User: How does this nanobody sit on its target, a bacterial HAD family phosphatase?

Target: MSKSISTIIFDVGGVLIQLDGVYALSQLLDGVQTSDEIQRLWVSSPSVVAHETGKISAEEFSIGVVRDLKLKIPPKKFIADFVNWASRPFPGVLDLLDALPQELTIAALSNTSAAHWERIRSIGLAEKFDQVYLSHEIGHLKPNVEPFEIALLGLGTPAEEVIFLDDNADNIKTALSMGFKAHRVEGATNAREVLSEYGFV

Starting nanobody: DVQLVESGGGLVQPGGSLRLSCAASESISSNKFIAWYRQGPGEQRELVAVIKNPENKNYADSVKGRFTISRDNAKNMVYLLMSNLRPEDTAVYYCNRNIAFPWGQGTQVTVSS

This is the structural model for those sequences.
């Protein structure tokens, strides 16, 4: 086991927090799509990108995404449902974070919005992190390199000392190219398995 | 609730210096990271400098060599010494332990001839 690891960076959605968005979108779209197809549709919307980088309001976002994805619901209904897509922690997430060695720095790197982040704050998850890096605050989205560079700057660590856990394959690919010890995981059980292999839990 | 209060901003000419202060309402000795951020007109808030301890300080490329962050845990203070200021440093400056905590009101720095 490498003794050089100083930091764990977690993605939030799909790793620590259950996201209802893929399911919700599957109910709004015609035909049958895979989870990967739905996720790619989501990020193909310029309105989604603008919202997640903090460029437009929730109102502008709802109008835009309904148009961009040709959803058959009113924007007002969409945004009312959307705020609830960040539902709850996966079972065991808070226990996992509490079990990590105190000398490690624990951080989050998340493509999210202010509305979803407020939900995450309200359930006590945000307080488990020493540092968080949020796309709507920093103006950049994974899998681009900028969010990772900003996180390394704020954490004061080289990428090679960092474990990065995310459920998105493109995010993992970028992190690996930058020298992170990156692993694709979904949910707290899978994250715990990876961290146990490092000897941290 | 720990409150962090920013002060020391003002109007300064290009090439000038300012020292910003961040006063905490209670002890900050247990906080691993304290950082300064800034937000220019119409821009997103950006990380400027972060300090863990005297040997672990990091700076955005735009301010390296010009800005120095320091902390005094005994006084519950964090400082940002800004030298050789440029018009693009004009912003509201904020200190925070983590963006998960509420932002203070900030302190305005204006660099103008």
């Amino acid at each position: 086991m490498s003794k050089s690891i100083s930091t764990i960076i977690f993605d939030v959605g799909g790793v620590l927090i259950q996201l209802d968005g893929v399911y919700a979108l599957s109910q709004l779209l015609d035909g049958v799509q895979t989870s990967d197809e739905i996720q790619r549709l989501w990020v193909s919307s310029p309105s989604v990108v603008a919202h997640e980088t903090g460029k437009i309001s929730a109102e502008e976002f709802s109008i835009g995404v309904v148009r961009d994805l040709k959803l058959k619901i009113p924007p007002k209904k969409f945004i009312a449902d959307f705020v609830n897509w960040a539902s709850r922690p996966f079972p065991g997430v808070l226990d996992l974070l509490d079990a990590l060695p105190q000398e490690l720095t624990i951080a989050a790197l998340s493509n999210t919005s202010a509305a979803h982040w407020e939900r995450i704050r309200s359930i006590g998850l945000a307080e488990k992190f020493d540092q968080v890096y949020l796309s709507h605050e920093i103006g950049h989205l994974k899998p681009n390199v900028e969010p990772f560079e900003i996180a390394l700057l704020g954490l004061g660590t080289p990428a090679e000392e960092v474990i990065f856990l995310d459920d998105n394959a493109d995010n993992i690919k970028t992190a690996l190219s930058m020298g992170f010890k990156a692993h694709r995981v979904e949910g707290a059980t899978n994250a715990r398995e990876v961290l146990s292999e490092y000897g941290f839990v | 609730d720990v409150q962090l209060v920013e002060s020391g901003g003002g109007l300064v000419q290009p090439g000038g210096s300012l020292r910003l202060s961040c006063a905490a309402s209670e002890s900050i000795s247990s906080n691993k990271f304290i950082a300064w951020y800034r937000q220019g007109p119409g821009e997103q808030r950006e990380l400027v400098a972060v300090i863990k301890n005297p040997e672990n300080k990091n700076y955005a490329d735009s301010v390296k060599g010009r800005f120095t962050i320091s902390r005094d845990n005994a006084k519950n203070m964090v400082y940002l010494l800004m030298s050789n200021l440029r018009p693009e440093d004009t912003a509201v400056y904020y200190c925070n332990r983590n963006i998960a905590f509420p932002w203070g009101q900030g302190t305005q720095v204006t660099v103008s001839s």

Model: Numbering runs sequentially along each chain, with no antibody scheme. All structures and binding effects here, however plausible, are computed rather than measured.

The binder's CDR3 lies along the target strand Q131 to L134. In CDR1, K32 forms a salt bridge with target D130, and F33 rests on T105, D130, Q131 and L155. Binder L47, V50 and N58 cover the helix end at target L153 and G154. From the framework, Q44 hydrogen-bonds to the backbone of target T53 and H136, and R45 pairs with E137.

User: With that as the reference, does F33I make a better binder?

Model: No, they are predicted to be on par. Isoleucine keeps target Q131 and L155 but gives up T105 and D130, while binder K32 loses its hydrogen bond to L104 and its packing on D130. A smaller hydrophobic group seems adequate here. F33 stays.

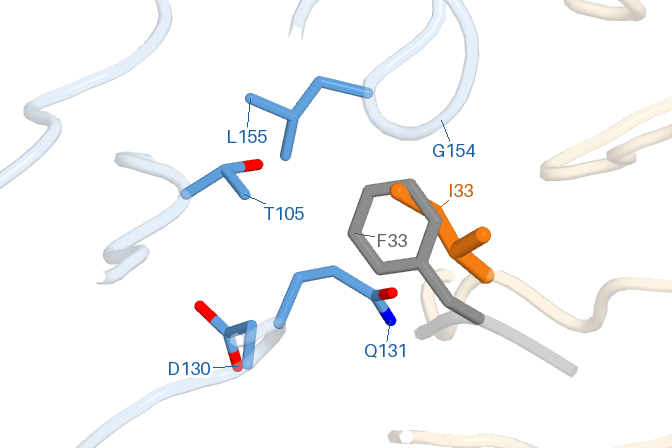
F33I near target T105, D130, Q131 and L155, with the old side chain gray, the new one orange and target residues blue. Throughout, dashed lines are the polar contacts of just the one model drawn; the discussion ignores those that don't recur across predictions.

User: Does N98I, in CDR3, improve binding?

Model: Yes, predicted binding goes up. Asparagine hydrogen-bonds to the backbone of target F129, D130 and V132. Isoleucine instead packs on Y133 as well as Q131, and its own backbone bonds to V132's. Binder F101 gains target R121, though CDR1 loses some contacts. A beta-branched side chain probably suits this strand-like pairing. This becomes the reference.

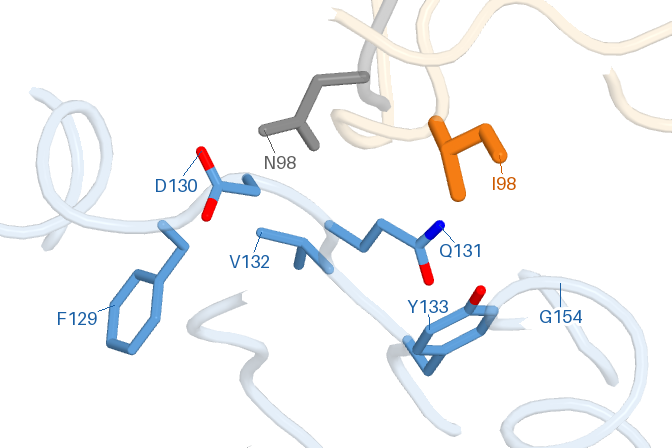
N98I beside target F129 through Y133.

User: Where does F33R stand?

Model: Far behind the reference in the predictions. Phenylalanine packs on target Q131, whereas arginine leaves no reliable binding pose. A charge may be costly in this partly hydrophobic spot.

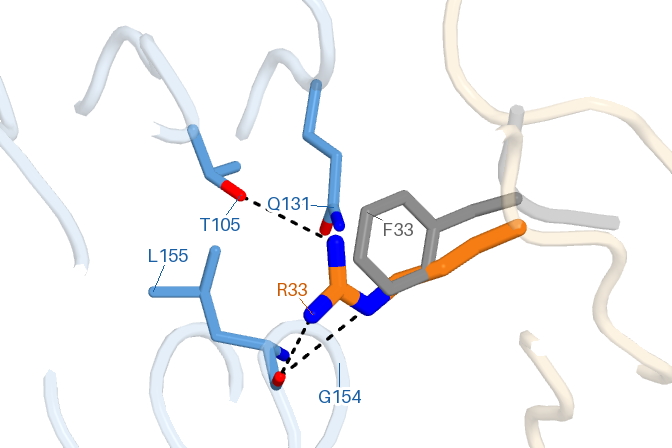
F33R near target T105, Q131 and L155.

User: How do F33G, N58D and F101M together affect affinity?

Model: Predicted affinity falls sharply, and the placement becomes uncertain. The mutations remove rings that pack on target Q131 (from F33) and W117 and R121 (from CDR3's F101), and put a charge where CDR2's N58 bonds to the L153 backbone. Their effects cannot be separated here.

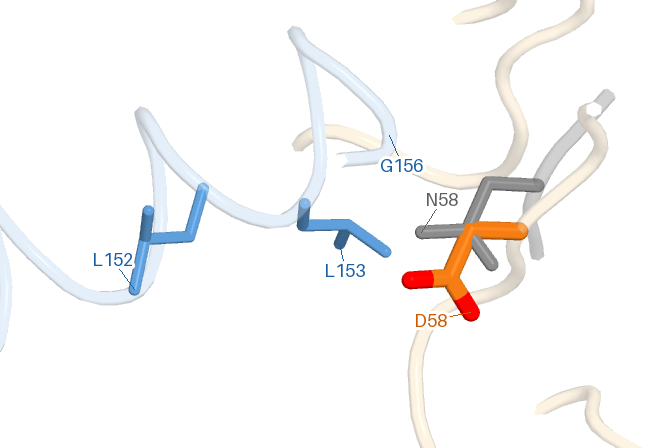
N58D near target L152, L153 and G156.

User: Do V50P, A100V and F101L bring stronger binding?

Model: No, modelled binding weakens. Proline in CDR2 still meets target G154, and CDR3 position 100 only grazes the target either way. Leucine loses F101's packing on target W117 and R121, a plausible but unisolated cause.

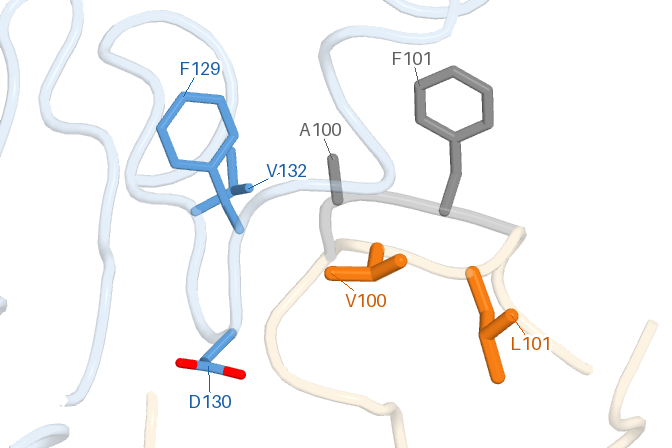
A100V and F101L near target F129, D130 and V132, with the old binder overlaid on the new pose.

User: Does Y59L, in CDR2, improve recognition?

Model: No, predicted recognition is much worse. Both residues merely brush target L153, so the contacts do not explain it. Tyrosine may support the nanobody's own fold.

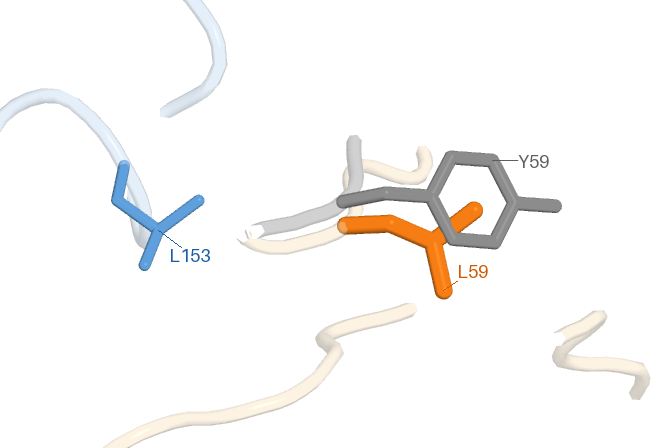
Y59L near target L153.

User: Is the I98L design a better binder?

Model: No, it is predicted to be far poorer. Leucine keeps target Q131 and the V132 backbone bond but loses Y133, and binder F101 comes off R121. The two side chains are isomers, so shape appears to matter beyond hydrophobicity.

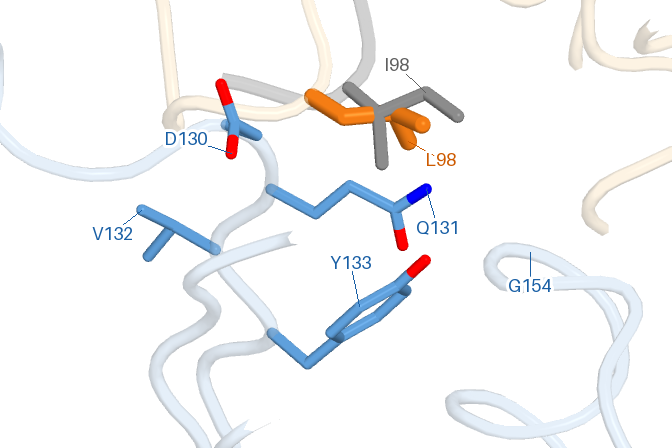
I98L beside target Q131, V132 and Y133.

User: Does N58W help binding?

Model: No, computed binding is much worse, with no dependable pose. Asparagine bonds to the backbone of target L153 and fits against L153 and G156. Tryptophan is probably too bulky for this helix end.

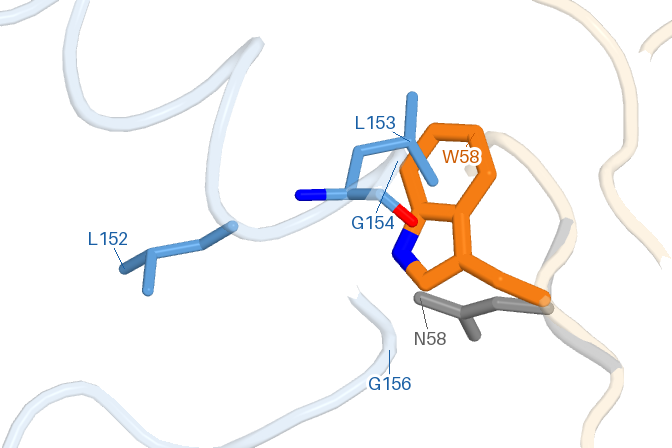
N58W near target L152, L153, G154 and G156, with the variant overlaid on the earlier pose.

User: Where does N31I, in CDR1, stand?

Model: Ahead of the reference, as predicted. Neither residue holds a steady target contact, but binder K32 regains its packing on target D130, and F33 on T105. The effect may be indirect, through the loop's shape. This becomes the reference.

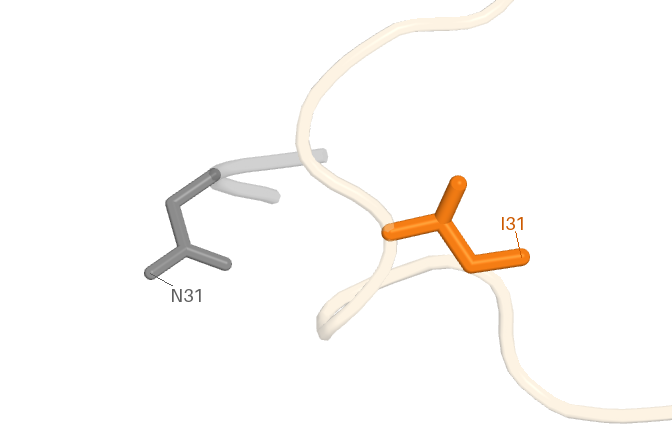
N31I, with the old binder overlaid on the new pose and no target residue close enough to draw.

User: What does F33Y do to affinity?

Model: Predicted affinity drops steeply. The ring keeps target Q131 but loses T105 and D130. Binder A100 gains target V132, but K32 comes off D130, and N58 loses G156 and its bond to L153. The added hydroxyl seems poorly accommodated.

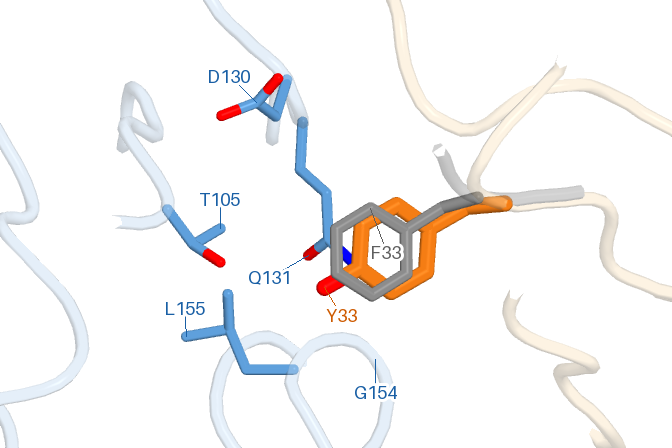
F33Y near target T105, D130 and Q131.

User: Does S29A strengthen binding?

Model: No, modelled binding matches the reference. This CDR1 position makes no lasting target contact with or without its hydroxyl. S29 stays.

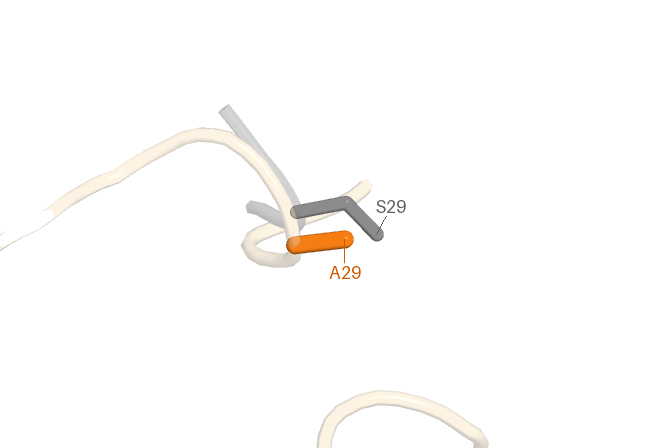
S29A, with no target residue close enough to draw.

User: Does E55D improve recognition?

Model: No, predicted recognition is essentially unaffected. The CDR2 side chain shortens and keeps its charge, and neither version engages the target. E55 stays.

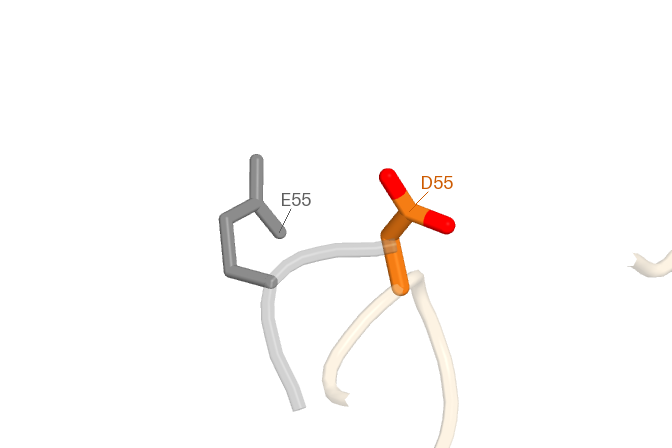
E55D, with no target residue near enough to show.

User: Do I34M, I99L and F101Y make a better binder?

Model: No, the designs are predicted to be on par. CDR1 position 34 stays off the target, and CDR3 position 99 still only skims the region around target D130. Where F101 grazes R121, tyrosine packs on W117 and hydrogen-bonds to H136. New contacts bring no net gain, and the reference stays.

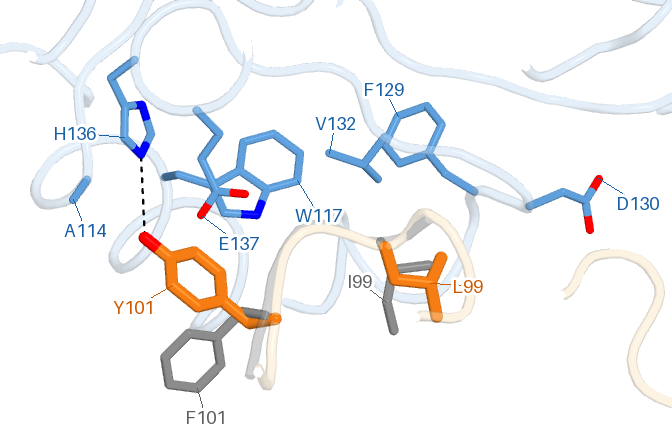
F101Y and I99L near target W117, D130, V132 and H136.

User: Does F33G alone improve binding?

Model: No, predicted binding is far worse, with no convincing pose. Glycine has no side chain to cover target T105, D130 and Q131. This mutation could by itself account for the result with N58D and F101M.

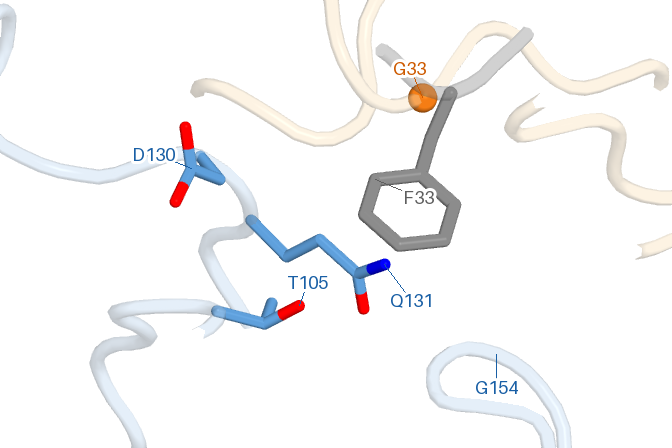
F33G near target T105, D130 and Q131.

User: Where does F33H stand?

Model: Far behind in the predictions, again without a trustworthy pose. Histidine offers a ring for target T105, D130 and Q131, but a polar one. Given isoleucine's earlier showing, nonpolar bulk seems more important than aromaticity.

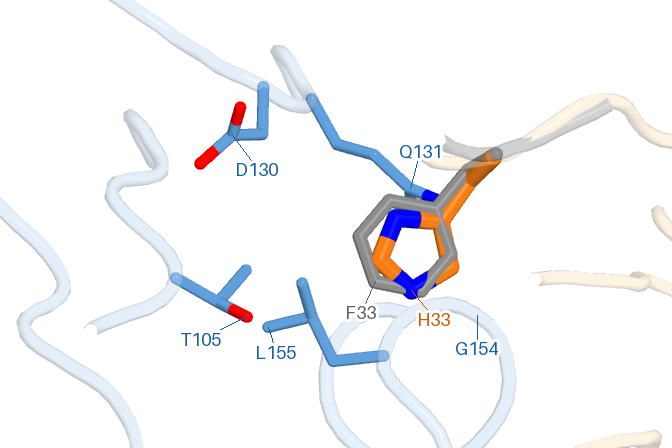
F33H near target T105, D130, Q131 and L155.

User: How do N56E, I99L and F101Y affect affinity?

Model: Predicted affinity increases. In CDR2, glutamate gives up N56's faint touch on target L155 and G156. In CDR3, light contacts firm up, with L99 on target D130 and Y101 on R121. Binder A100 also gains V132, and Q44 bonds to the H136 backbone. The same CDR3 pair gives no gain alongside I34M, so context seems to matter, and no single mutation earns the credit. All three enter the reference.

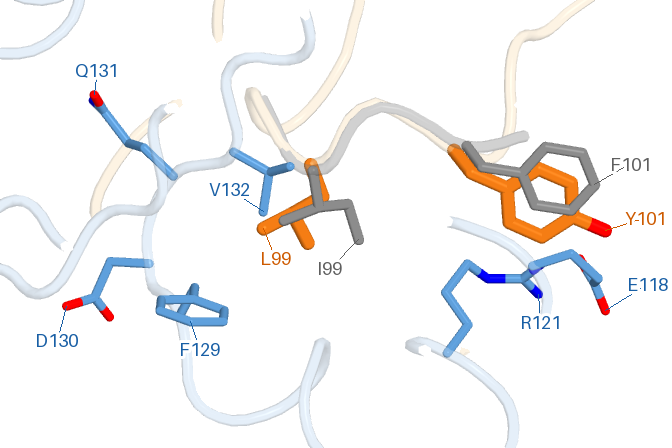
I99L and F101Y near target R121, D130 and V132.

User: Do F33N, V50F and L99I give stronger binding?

Model: No, modelled binding weakens greatly and no clear pose emerges. The mutations put a polar group by target T105 and Q131, a large ring where valine fits against G154, and isoleucine where leucine meets D130. F33N fits the pattern at that position, but any of them could contribute.

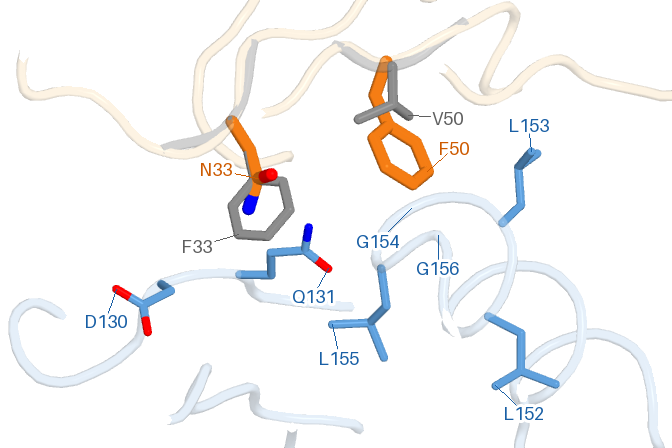
F33N and V50F near target D130, Q131, G154 and L155, with the variant overlaid on the earlier pose.

User: Does I98F improve recognition?

Model: No, predicted recognition is far worse. Phenylalanine keeps target Q131 but loses Y133 and the V132 backbone bond. Binder A100 gains W117, yet Q44 loses its bond to H136, R45 its salt bridge to E137, and N58 its packing on L153. The ring probably shifts the whole binder.

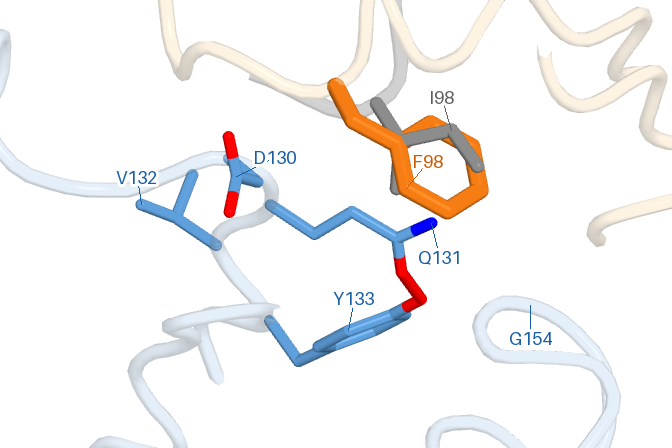
I98F beside target Q131, V132 and Y133.

User: Which design is best overall?

Model: The one carrying N31I, N56E, N98I, I99L and F101Y. It is predicted to bind far better than the start, with a confidently modelled interface.

Final nanobody: DVQLVESGGGLVQPGGSLRLSCAASESISSIKFIAWYRQGPGEQRELVAVIKNPEEKNYADSVKGRFTISRDNAKNMVYLLMSNLRPEDTAVYYCNRILAYPWGQGTQVTVSS

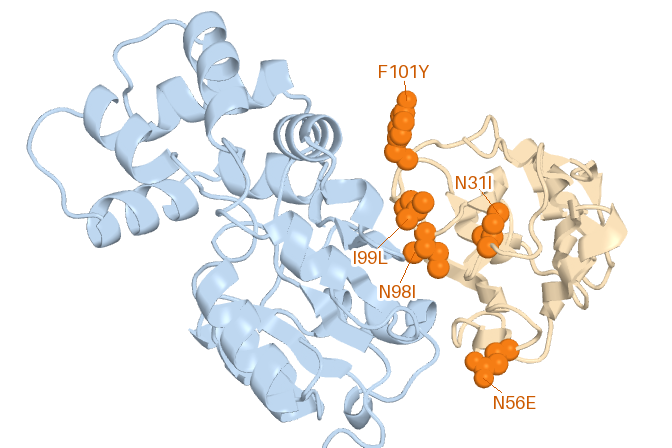
The final complex, with the target pale blue, the binder pale orange and the side chains that differ from the start as orange spheres.

User: What does this target want from a binder?

Model: The predictions favor isoleucine at binder position 98, packing on target Q131 and Y133 and pairing backbones with V132. Position 33 wants a nonpolar side chain over target T105 and Q131, with phenylalanine the best supported. Compact N58 bonds to the target helix end at L153, beside binder L47 and V50.

Around these, binder L99, A100 and Y101 cover target D130, V132, L134 and R121. Framework Q44 bonds to the backbone of target T53 and H136, while R45 and W103 engage E137. Away from direct contact, the predictions favor I31 and Y59, and tolerate the small changes at 29 and 55.

They argue against glycine, tyrosine and polar or charged residues at 33, leucine or phenylalanine at 98, tryptophan at 58, and leucine at 59.